Biochemist: The target is a thioredoxin-dependent peroxiredoxin, an enzyme that reduces peroxides. The site is mostly loops, with a helix and some strand residues, and the binder is a 76-residue helical minibinder.

Target sequence: MTVAMSKAFIGKPAPDFTAQAVVDGEFKSVSLKDYKGKYVILFFYPLDFTFVCPTEIIAFSERFEEFKKLNVAVLAASTDSVFSHLAWINQPRKHGGLGEMQIPVLADTNHQISRDYGVLKEDEVEKNTGIAYRGLFIIDPQGILRQITVNDLPVGRSVDETLRLVQAFQFVDKHGEVCPAGWTPGADTIDTKDAKKYFEKH

Starting binder: SEAARLLRQAWREMMAEHQAYWRKVQAADDYLRDELDPDDPEDQAAHRRELERLMFEHKRNMMAIFARFRRKLAAQ

Predicted complex (target, then binder):
Amino acid sequence: MTVAMSKAFIGKPAPDFTAQAVVDGEFKSVSLKDYKGKYVILFFYPLDFTFVCPTEIIAFSERFEEFKKLNVAVLAASTDSVFSHLAWINQPRKHGGLGEMQIPVLADTNHQISRDYGVLKEDEVEKNTGIAYRGLFIIDPQGILRQITVNDLPVGRSVDETLRLVQAFQFVDKHGEVCPAGWTPGADTIDTKDAKKYFEKH
Amino acid sequence: SEAARLLRQAWREMMAEHQAYWRKVQAADDYLRDELDPDDPEDQAAHRRELERLMFEHKRNMMAIFARFRRKLAAQ
Repeated sequence: MTVAMSKAFIGKPAPDFTAQAVVDGEFKSVSLKDYKGKYVILFFYPLDFTFVCPTEIIAFSERFEEFKKLNVAVLAASTDSVFSHLAWINQPRKHGGLGEMQIPVLADTNHQISRDYGVLKEDEVEKNTGIAYRGLFIIDPQGILRQITVNDLPVGRSVDETLRLVQAFQFVDKHGEVCPAGWTPGADTIDTKDAKKYFEKH
Repeated sequence: SEAARLLRQAWREMMAEHQAYWRKVQAADDYLRDELDPDDPEDQAAHRRELERLMFEHKRNMMAIFARFRRKLAAQ
């Protein structure tokens, strides 16, 4: 038995994948390569049909236009099947459903994506049963992994923080300057060749 | 069609499993509140372990529903 290890490292190519997904209510195949030229937000959630944490997934979907304006793709994933995804999407939100989704929902049923990204939580008693930790990954237009967040099961991710980070990476890509802690779009940055200028002002 | 009937049956089973899972989670929350001490770290840890057990049970039940649907569909 070989211990599975994450293949997701900052500064390296993000692990490739192809999976079935629900896209606009239809089953489609989705690959990471489909998003070459865009920043990609890939985030994992543990289970379909939960009452506690659909709000995170819904928030990313409802705010999809903010990501689209930045030329950023957003993908959700869990280890549930596409049939489970579709059933949850078709359930109205007032009845505990996910409702209509503006982002693809990937089915990682063989656990390969979750394992490669280091977010697979396996049942110690019944092997091959697995759910994903709440991982969020920012992948740049060349397929390089730039940021990793992994939260334990009870704590969701922030759309605002995700938007802030991807915009900071896009700014750095374009200008070659450094975004200081807590940077937001429009704030000053640090020129790595003349950092004194920033600190005199701030 | 038979495929459509099988899909609707699988969906009903998934919704039933969803409701059963939700009731078990609510029961676990009620137990922490009513029978344990929600401020006690040992009771909090026991509650987290029970919630995790319920998540894996739910996942297995959903996998079984999907597997039965696939077998019935393949038999058509």

Structural biologist: All structures and binding outcomes here are computed, not measured. Each mutant is compared with the template, meaning the best design so far.

Biochemist: True or false: M55V with F56H, in the binder's second helix, would boost affinity.

Structural biologist: False; predicted affinity goes down. In the template, M55 rests on target P46, L47, I131 and L153, while F56 lies against target K121, E122, D123, T129 and I131. The mutant cannot be placed reliably. Lost hydrophobic packing is plausible, but neither swap can be singled out.

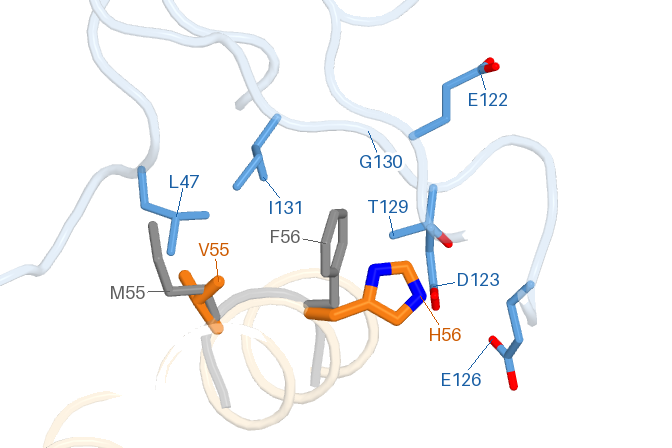
M55V and F56H laid onto the template's pose, with old side chains gray, new ones orange and target residues, including L47, D123 and I131, blue. Throughout, dashed lines are the polar contacts of just the one model drawn; only those that persist from model to model count as bonds in the text.

Biochemist: Is binding diminished in the F56D mutant?

Structural biologist: Yes, it is predicted to be, and no trustworthy pose emerges. Aspartate removes the ring and would bring negative charge near target E122 and D123, probably a poor match.

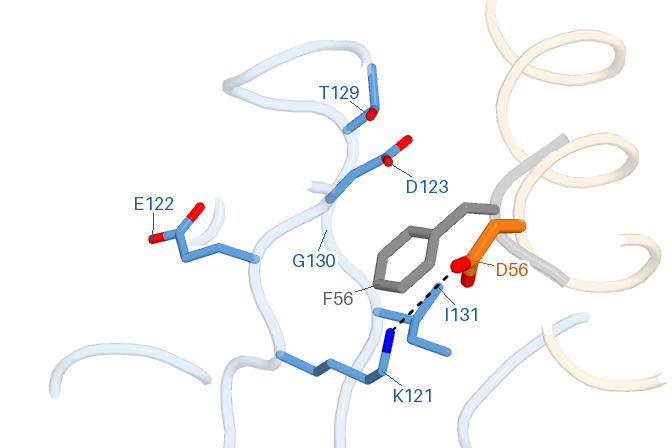
F56D with target K121, E122, D123 and I131.

Biochemist: Would the binder bind better or worse after L7F, in its first helix?

Structural biologist: Neither; the prediction is similar, so the template stays. Leucine and phenylalanine both lean on target F83, and the larger ring finds no additional partner.

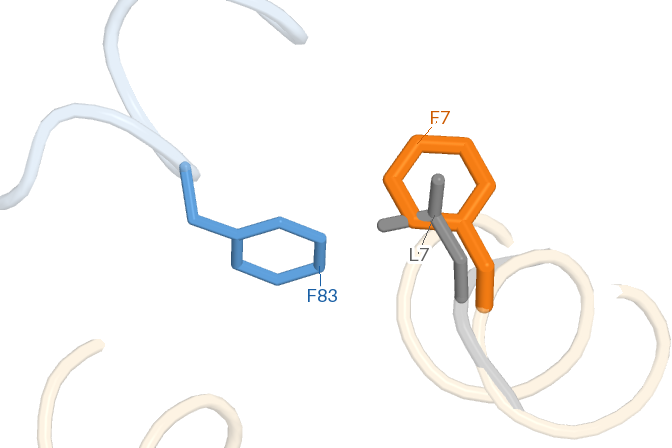
L7F beside target F83.

Biochemist: Assuming a mutant with H58I and K59T were built, would it beat the template?

Structural biologist: Probably not; it is expected to fall short. Binder H58 and K59 both touch target L47, and K59 also lies along target T129 and I131 and hydrogen-bonds to T79. Without a dependable pose for the mutant, I cannot divide the blame.

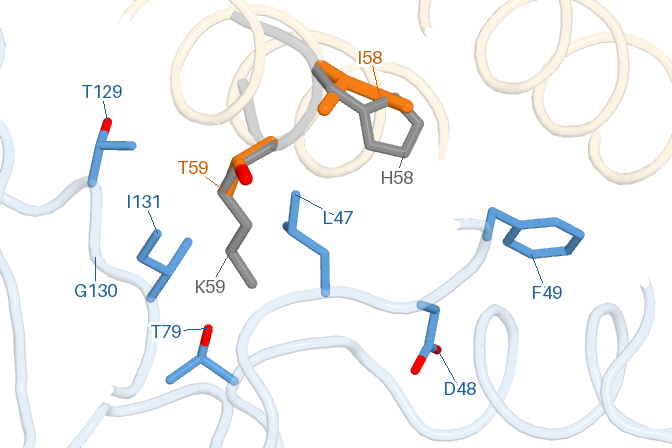
H58I and K59T overlaid on the template's pose, near target L47, T79 and T129.

Biochemist: What is your best estimate: does K59E strengthen, weaken or preserve binding?

Structural biologist: Weakens it, by this prediction. The mutant's placement is uncertain, but glutamate presumably cannot replace lysine's hydrogen bonds to target T79, and target D80 nearby may repel it.

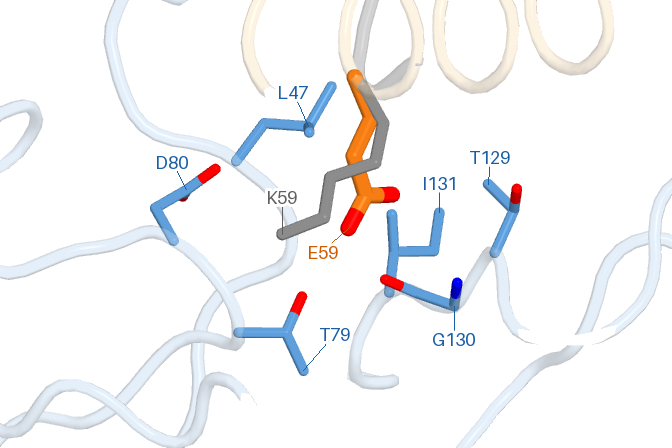
K59E overlaid on the template's pose, near target T79 and D80.

Biochemist: With F66D, is binding tightened or loosened?

Structural biologist: Greatly tightened in the prediction, and this mutant becomes the template. On the second helix, F66 sits against target S81 and F83, whereas aspartate hydrogen-bonds to S81. Elsewhere, binder M14 gains target F49, binder H18 reaches target G96, and binder H58 bonds to the backbone of target D48. Removing the bulky ring may let both helices settle better.

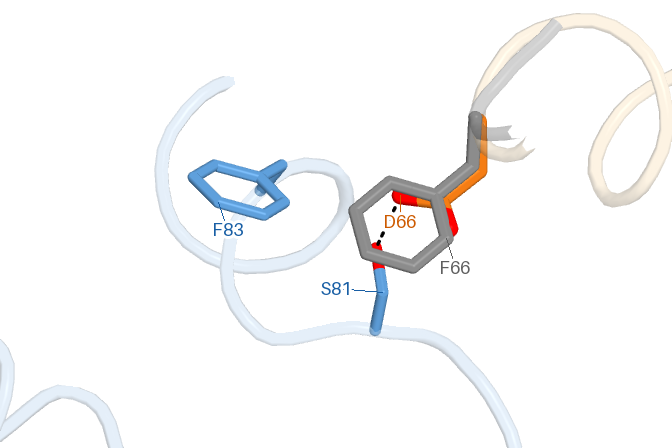
F66D beside target S81 and F83.

Biochemist: True or false: W11A would raise affinity.

Structural biologist: True, computed affinity goes up, and the swap is carried forward. The first-helix tryptophan contacts target A87 and N90 and hydrogen-bonds to the A87 backbone, while alanine only grazes A87. Those lost contacts don't explain a gain; perhaps tryptophan crowds the target's helix.

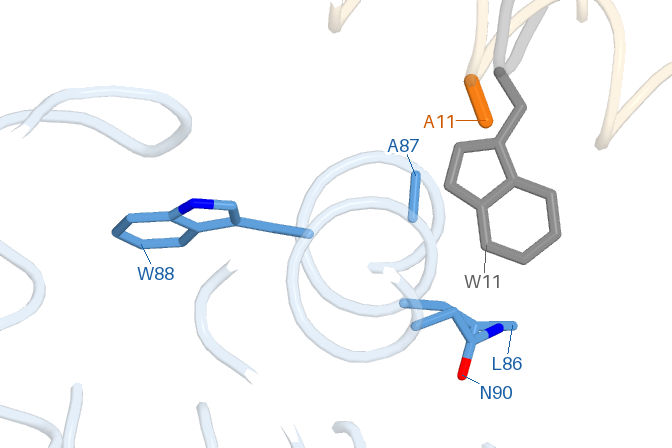
W11A with target L86, A87 and N90.

Biochemist: Does E52W diminish binding?

Structural biologist: Yes, predicted binding drops sharply. Binder E52, on the second helix, forms a salt bridge with target K121. Tryptophan touches target K121, Y133 and L153 but cannot pair with the charge, and contacts shift along both binder helices. The added surface seems a poor substitute.

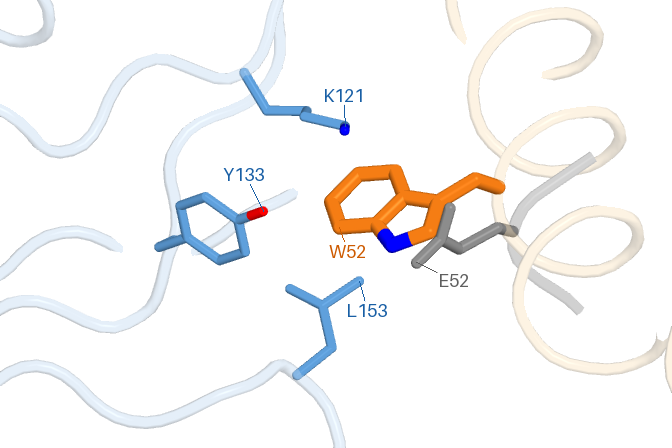
E52W among target K121, Y133 and L153.

Biochemist: Is binding better or worse after Y21R?

Structural biologist: Worse, as modelled. The tyrosine, on the first helix, rests against target T50, which arginine hardly reaches. A flat ring probably covers that loop better than a flexible, charged chain.

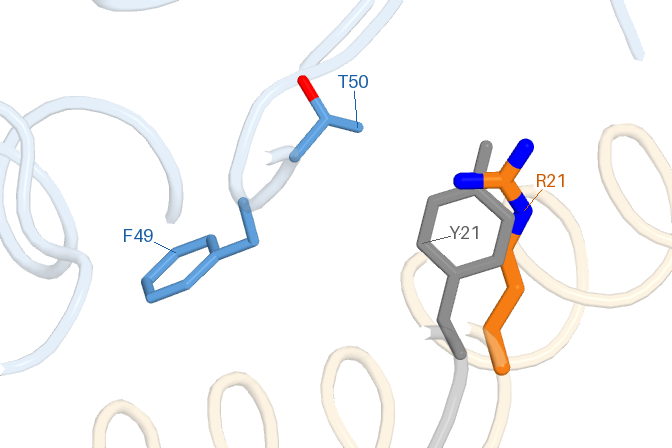
Y21R beside target F49 and T50.

Biochemist: If E52W and K59T were combined, would that mutant outdo the template?

Structural biologist: Probably not; it is predicted to fall far short, with no reliable pose. The swaps remove the side chains that form salt bridges with target K121 and D80. E52W is very costly alone, so K59T's share is unclear.

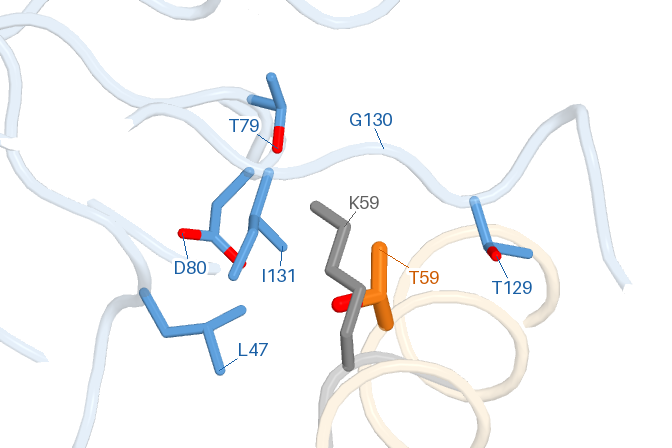
The K59T swap with target L47, T79, D80 and I131.

Biochemist: Would you estimate that H18F strengthens, weakens or preserves binding?

Structural biologist: Preserves it, by this prediction, so the template keeps H18. Either ring nestles against target F49, T50, F51 and G96. Phenylalanine gives up the hydrogen bond to the F49 backbone, suggesting that filling this space can be enough.

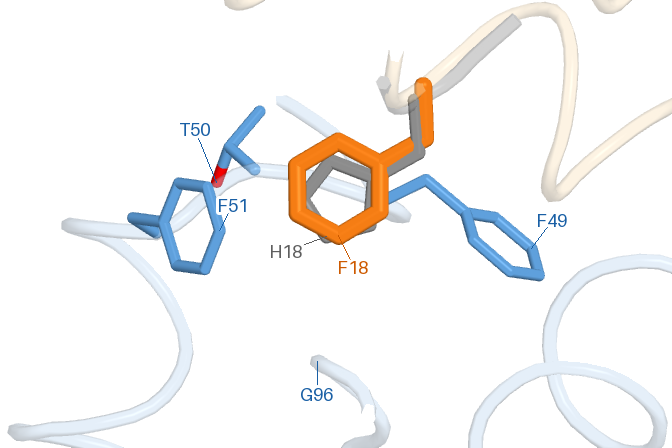
H18F among target F49, T50, F51 and G96.

Biochemist: Do H18N and F56A together tighten or loosen binding?

Structural biologist: They loosen it greatly, in the model. Asparagine keeps the backbone bond and packing with target F49 but loses T50, F51 and G96. Alanine touches target D123, E126 and T129 but loses K121, E122 and I131. Both smaller side chains cover less, and either could contribute.

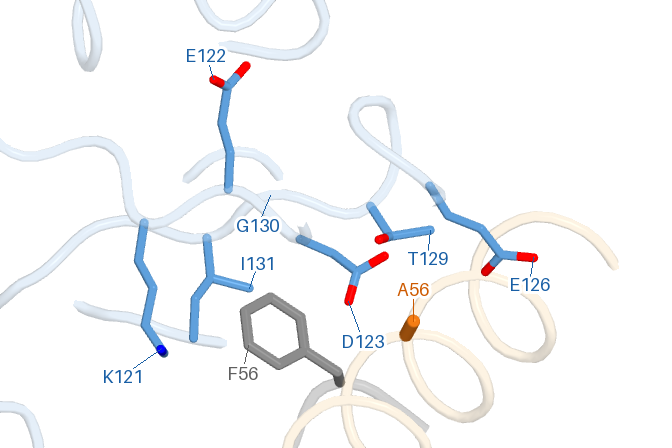
The F56A swap with target K121, D123, E126 and I131.

Biochemist: True or false: F56E would boost affinity.

Structural biologist: False; predicted affinity falls steeply. The ring's broad contact, including target K121 and I131, shrinks to an approach to target D123, another negative charge. As with aspartate, lost packing and repulsion are likely causes.

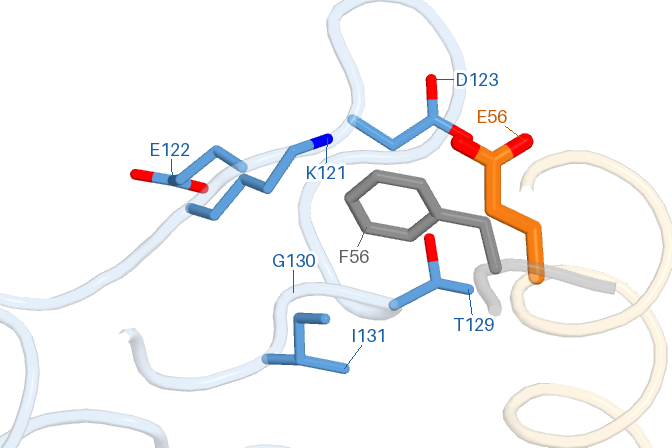
F56E with target K121, E122, D123 and I131.

Biochemist: Is binding diminished with H18M plus D66G?

Structural biologist: No, it is predicted to hold level, and the template stays. Methionine covers target F49, T50, F51 and G96 without histidine's hydrogen bond, while glycine makes no lasting contact. Unless the swaps offset each other, the bond to target S81 is dispensable.

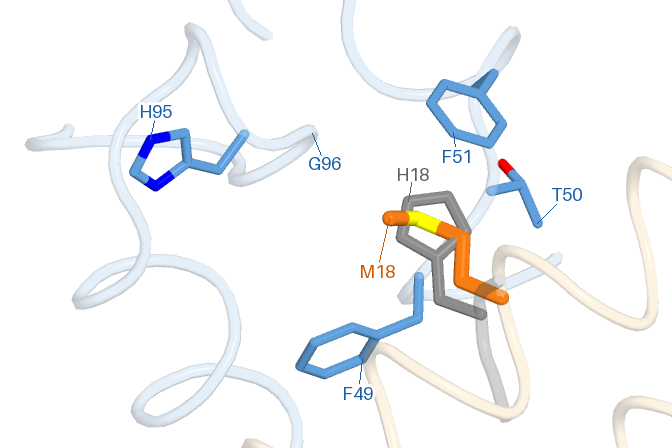
The H18M swap among target F49, T50, F51 and G96.

Biochemist: Would the binder do better or worse with L7F and A10F?

Structural biologist: Better, by prediction, and both swaps join the template. Binder position 7 extends its reach from target F83 to L86 and A87. Position 10, previously without a stable contact, now meets target F83, S84 and A87. The rings appear to cover this largely nonpolar helix face together. L7F alone is neutral on the starting design, but A10F is never isolated, so the credit goes to the pair.

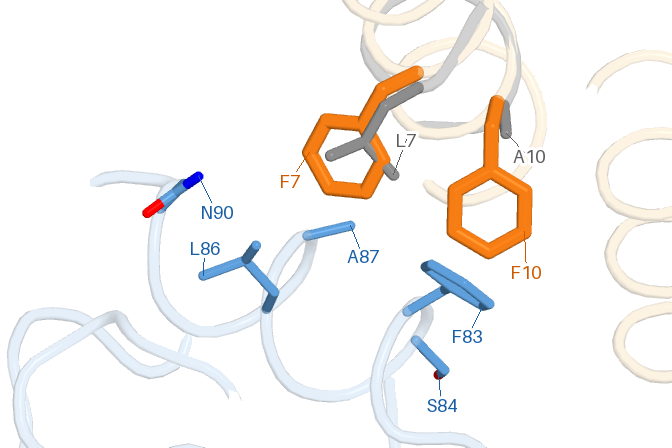
L7F and A10F against target F83, S84, L86 and A87.

Biochemist: Assuming the D66T mutant were built, would it beat this template?

Structural biologist: Probably not; they are predicted to be even, and D66 stays. Threonine merely brushes target S81 where aspartate hydrogen-bonds to it. This suggests that the gain from F66D comes mainly from removing phenylalanine.

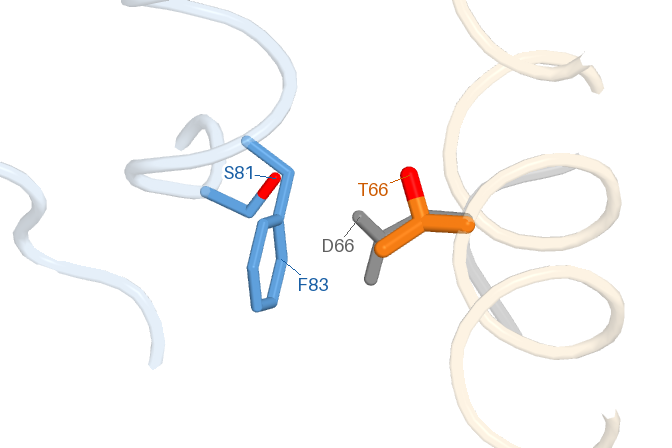
D66T beside target S81 and F83.

Biochemist: By your estimate, does F69Y strengthen, weaken or preserve binding?

Structural biologist: Preserves it, as computed, leaving the template unchanged. Either ring reaches target F83 from the second helix, and the hydroxyl adds no evident interaction.

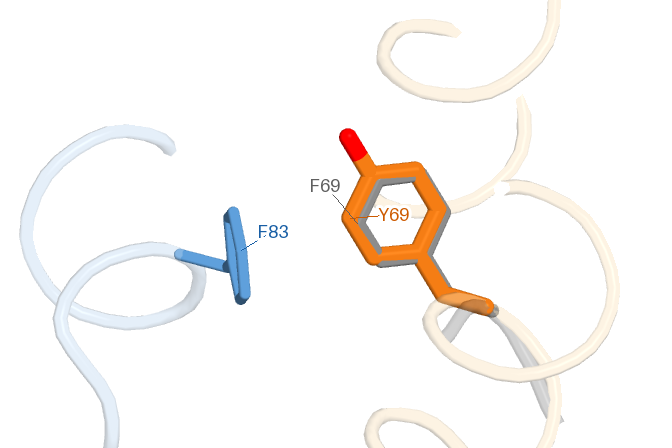
F69Y beside target F83.

Biochemist: With K59T and R60H, is binding tightened or loosened?

Structural biologist: Loosened, by the look of the prediction. Threonine retains target T129 and I131 but loses L47, the hydrogen bonds to T79 and the salt bridge to D80. Histidine gives up arginine's salt bridge to target D123 and only skims E126 and T129. Either lost charge pair could matter.

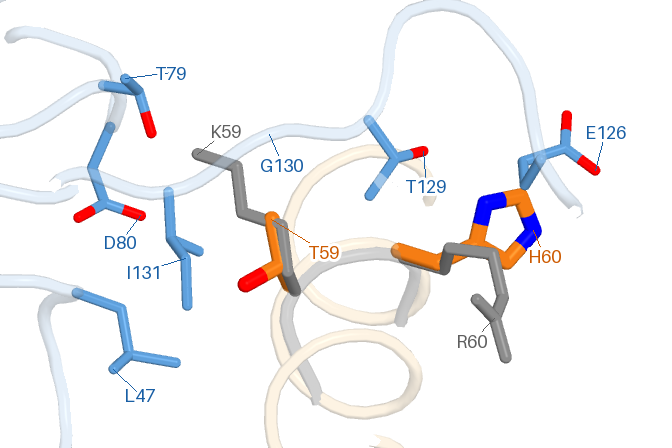
K59T and R60H with target T79, D80, E126 and T129.

Biochemist: Which design comes out best overall?

Structural biologist: The one carrying L7F, A10F, W11A and F66D. It is predicted to bind far better than the start, and its interface is modelled with confidence.

Its sequence: SEAARLFRQFAREMMAEHQAYWRKVQAADDYLRDELDPDDPEDQAAHRRELERLMFEHKRNMMAIDARFRRKLAAQ

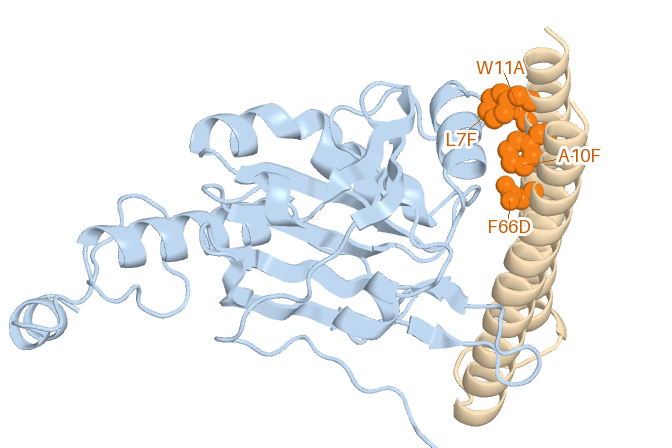
The final complex, with the target pale blue, the binder pale orange and side chains that differ from the start as orange spheres.

Biochemist: So what does this target want from a binder?

Structural biologist: On the binder's first helix, the predictions favor aromatic rings at 7 and 10 against target F83 and A87, with a small residue at 11. Histidine, phenylalanine or methionine at binder 18 can fill the space by target F49 to F51, and tyrosine at 21 suits target T50.

On the second helix, they favor hydrophobic M55 and F56 amid complementary charges: binder E52 with target K121, binder K59 with target D80, and binder R60 with target D123. The evidence for M55 and R60 comes only from paired swaps. Binder 66 accepts small side chains, and 69 takes phenylalanine or tyrosine.

They disfavor acids at binder 56 or 59, arginine at 21, tryptophan at 11 or 52, and phenylalanine at 66. Large rings appear useful where they cover exposed target surface, and costly where they may crowd the interface or displace a salt bridge.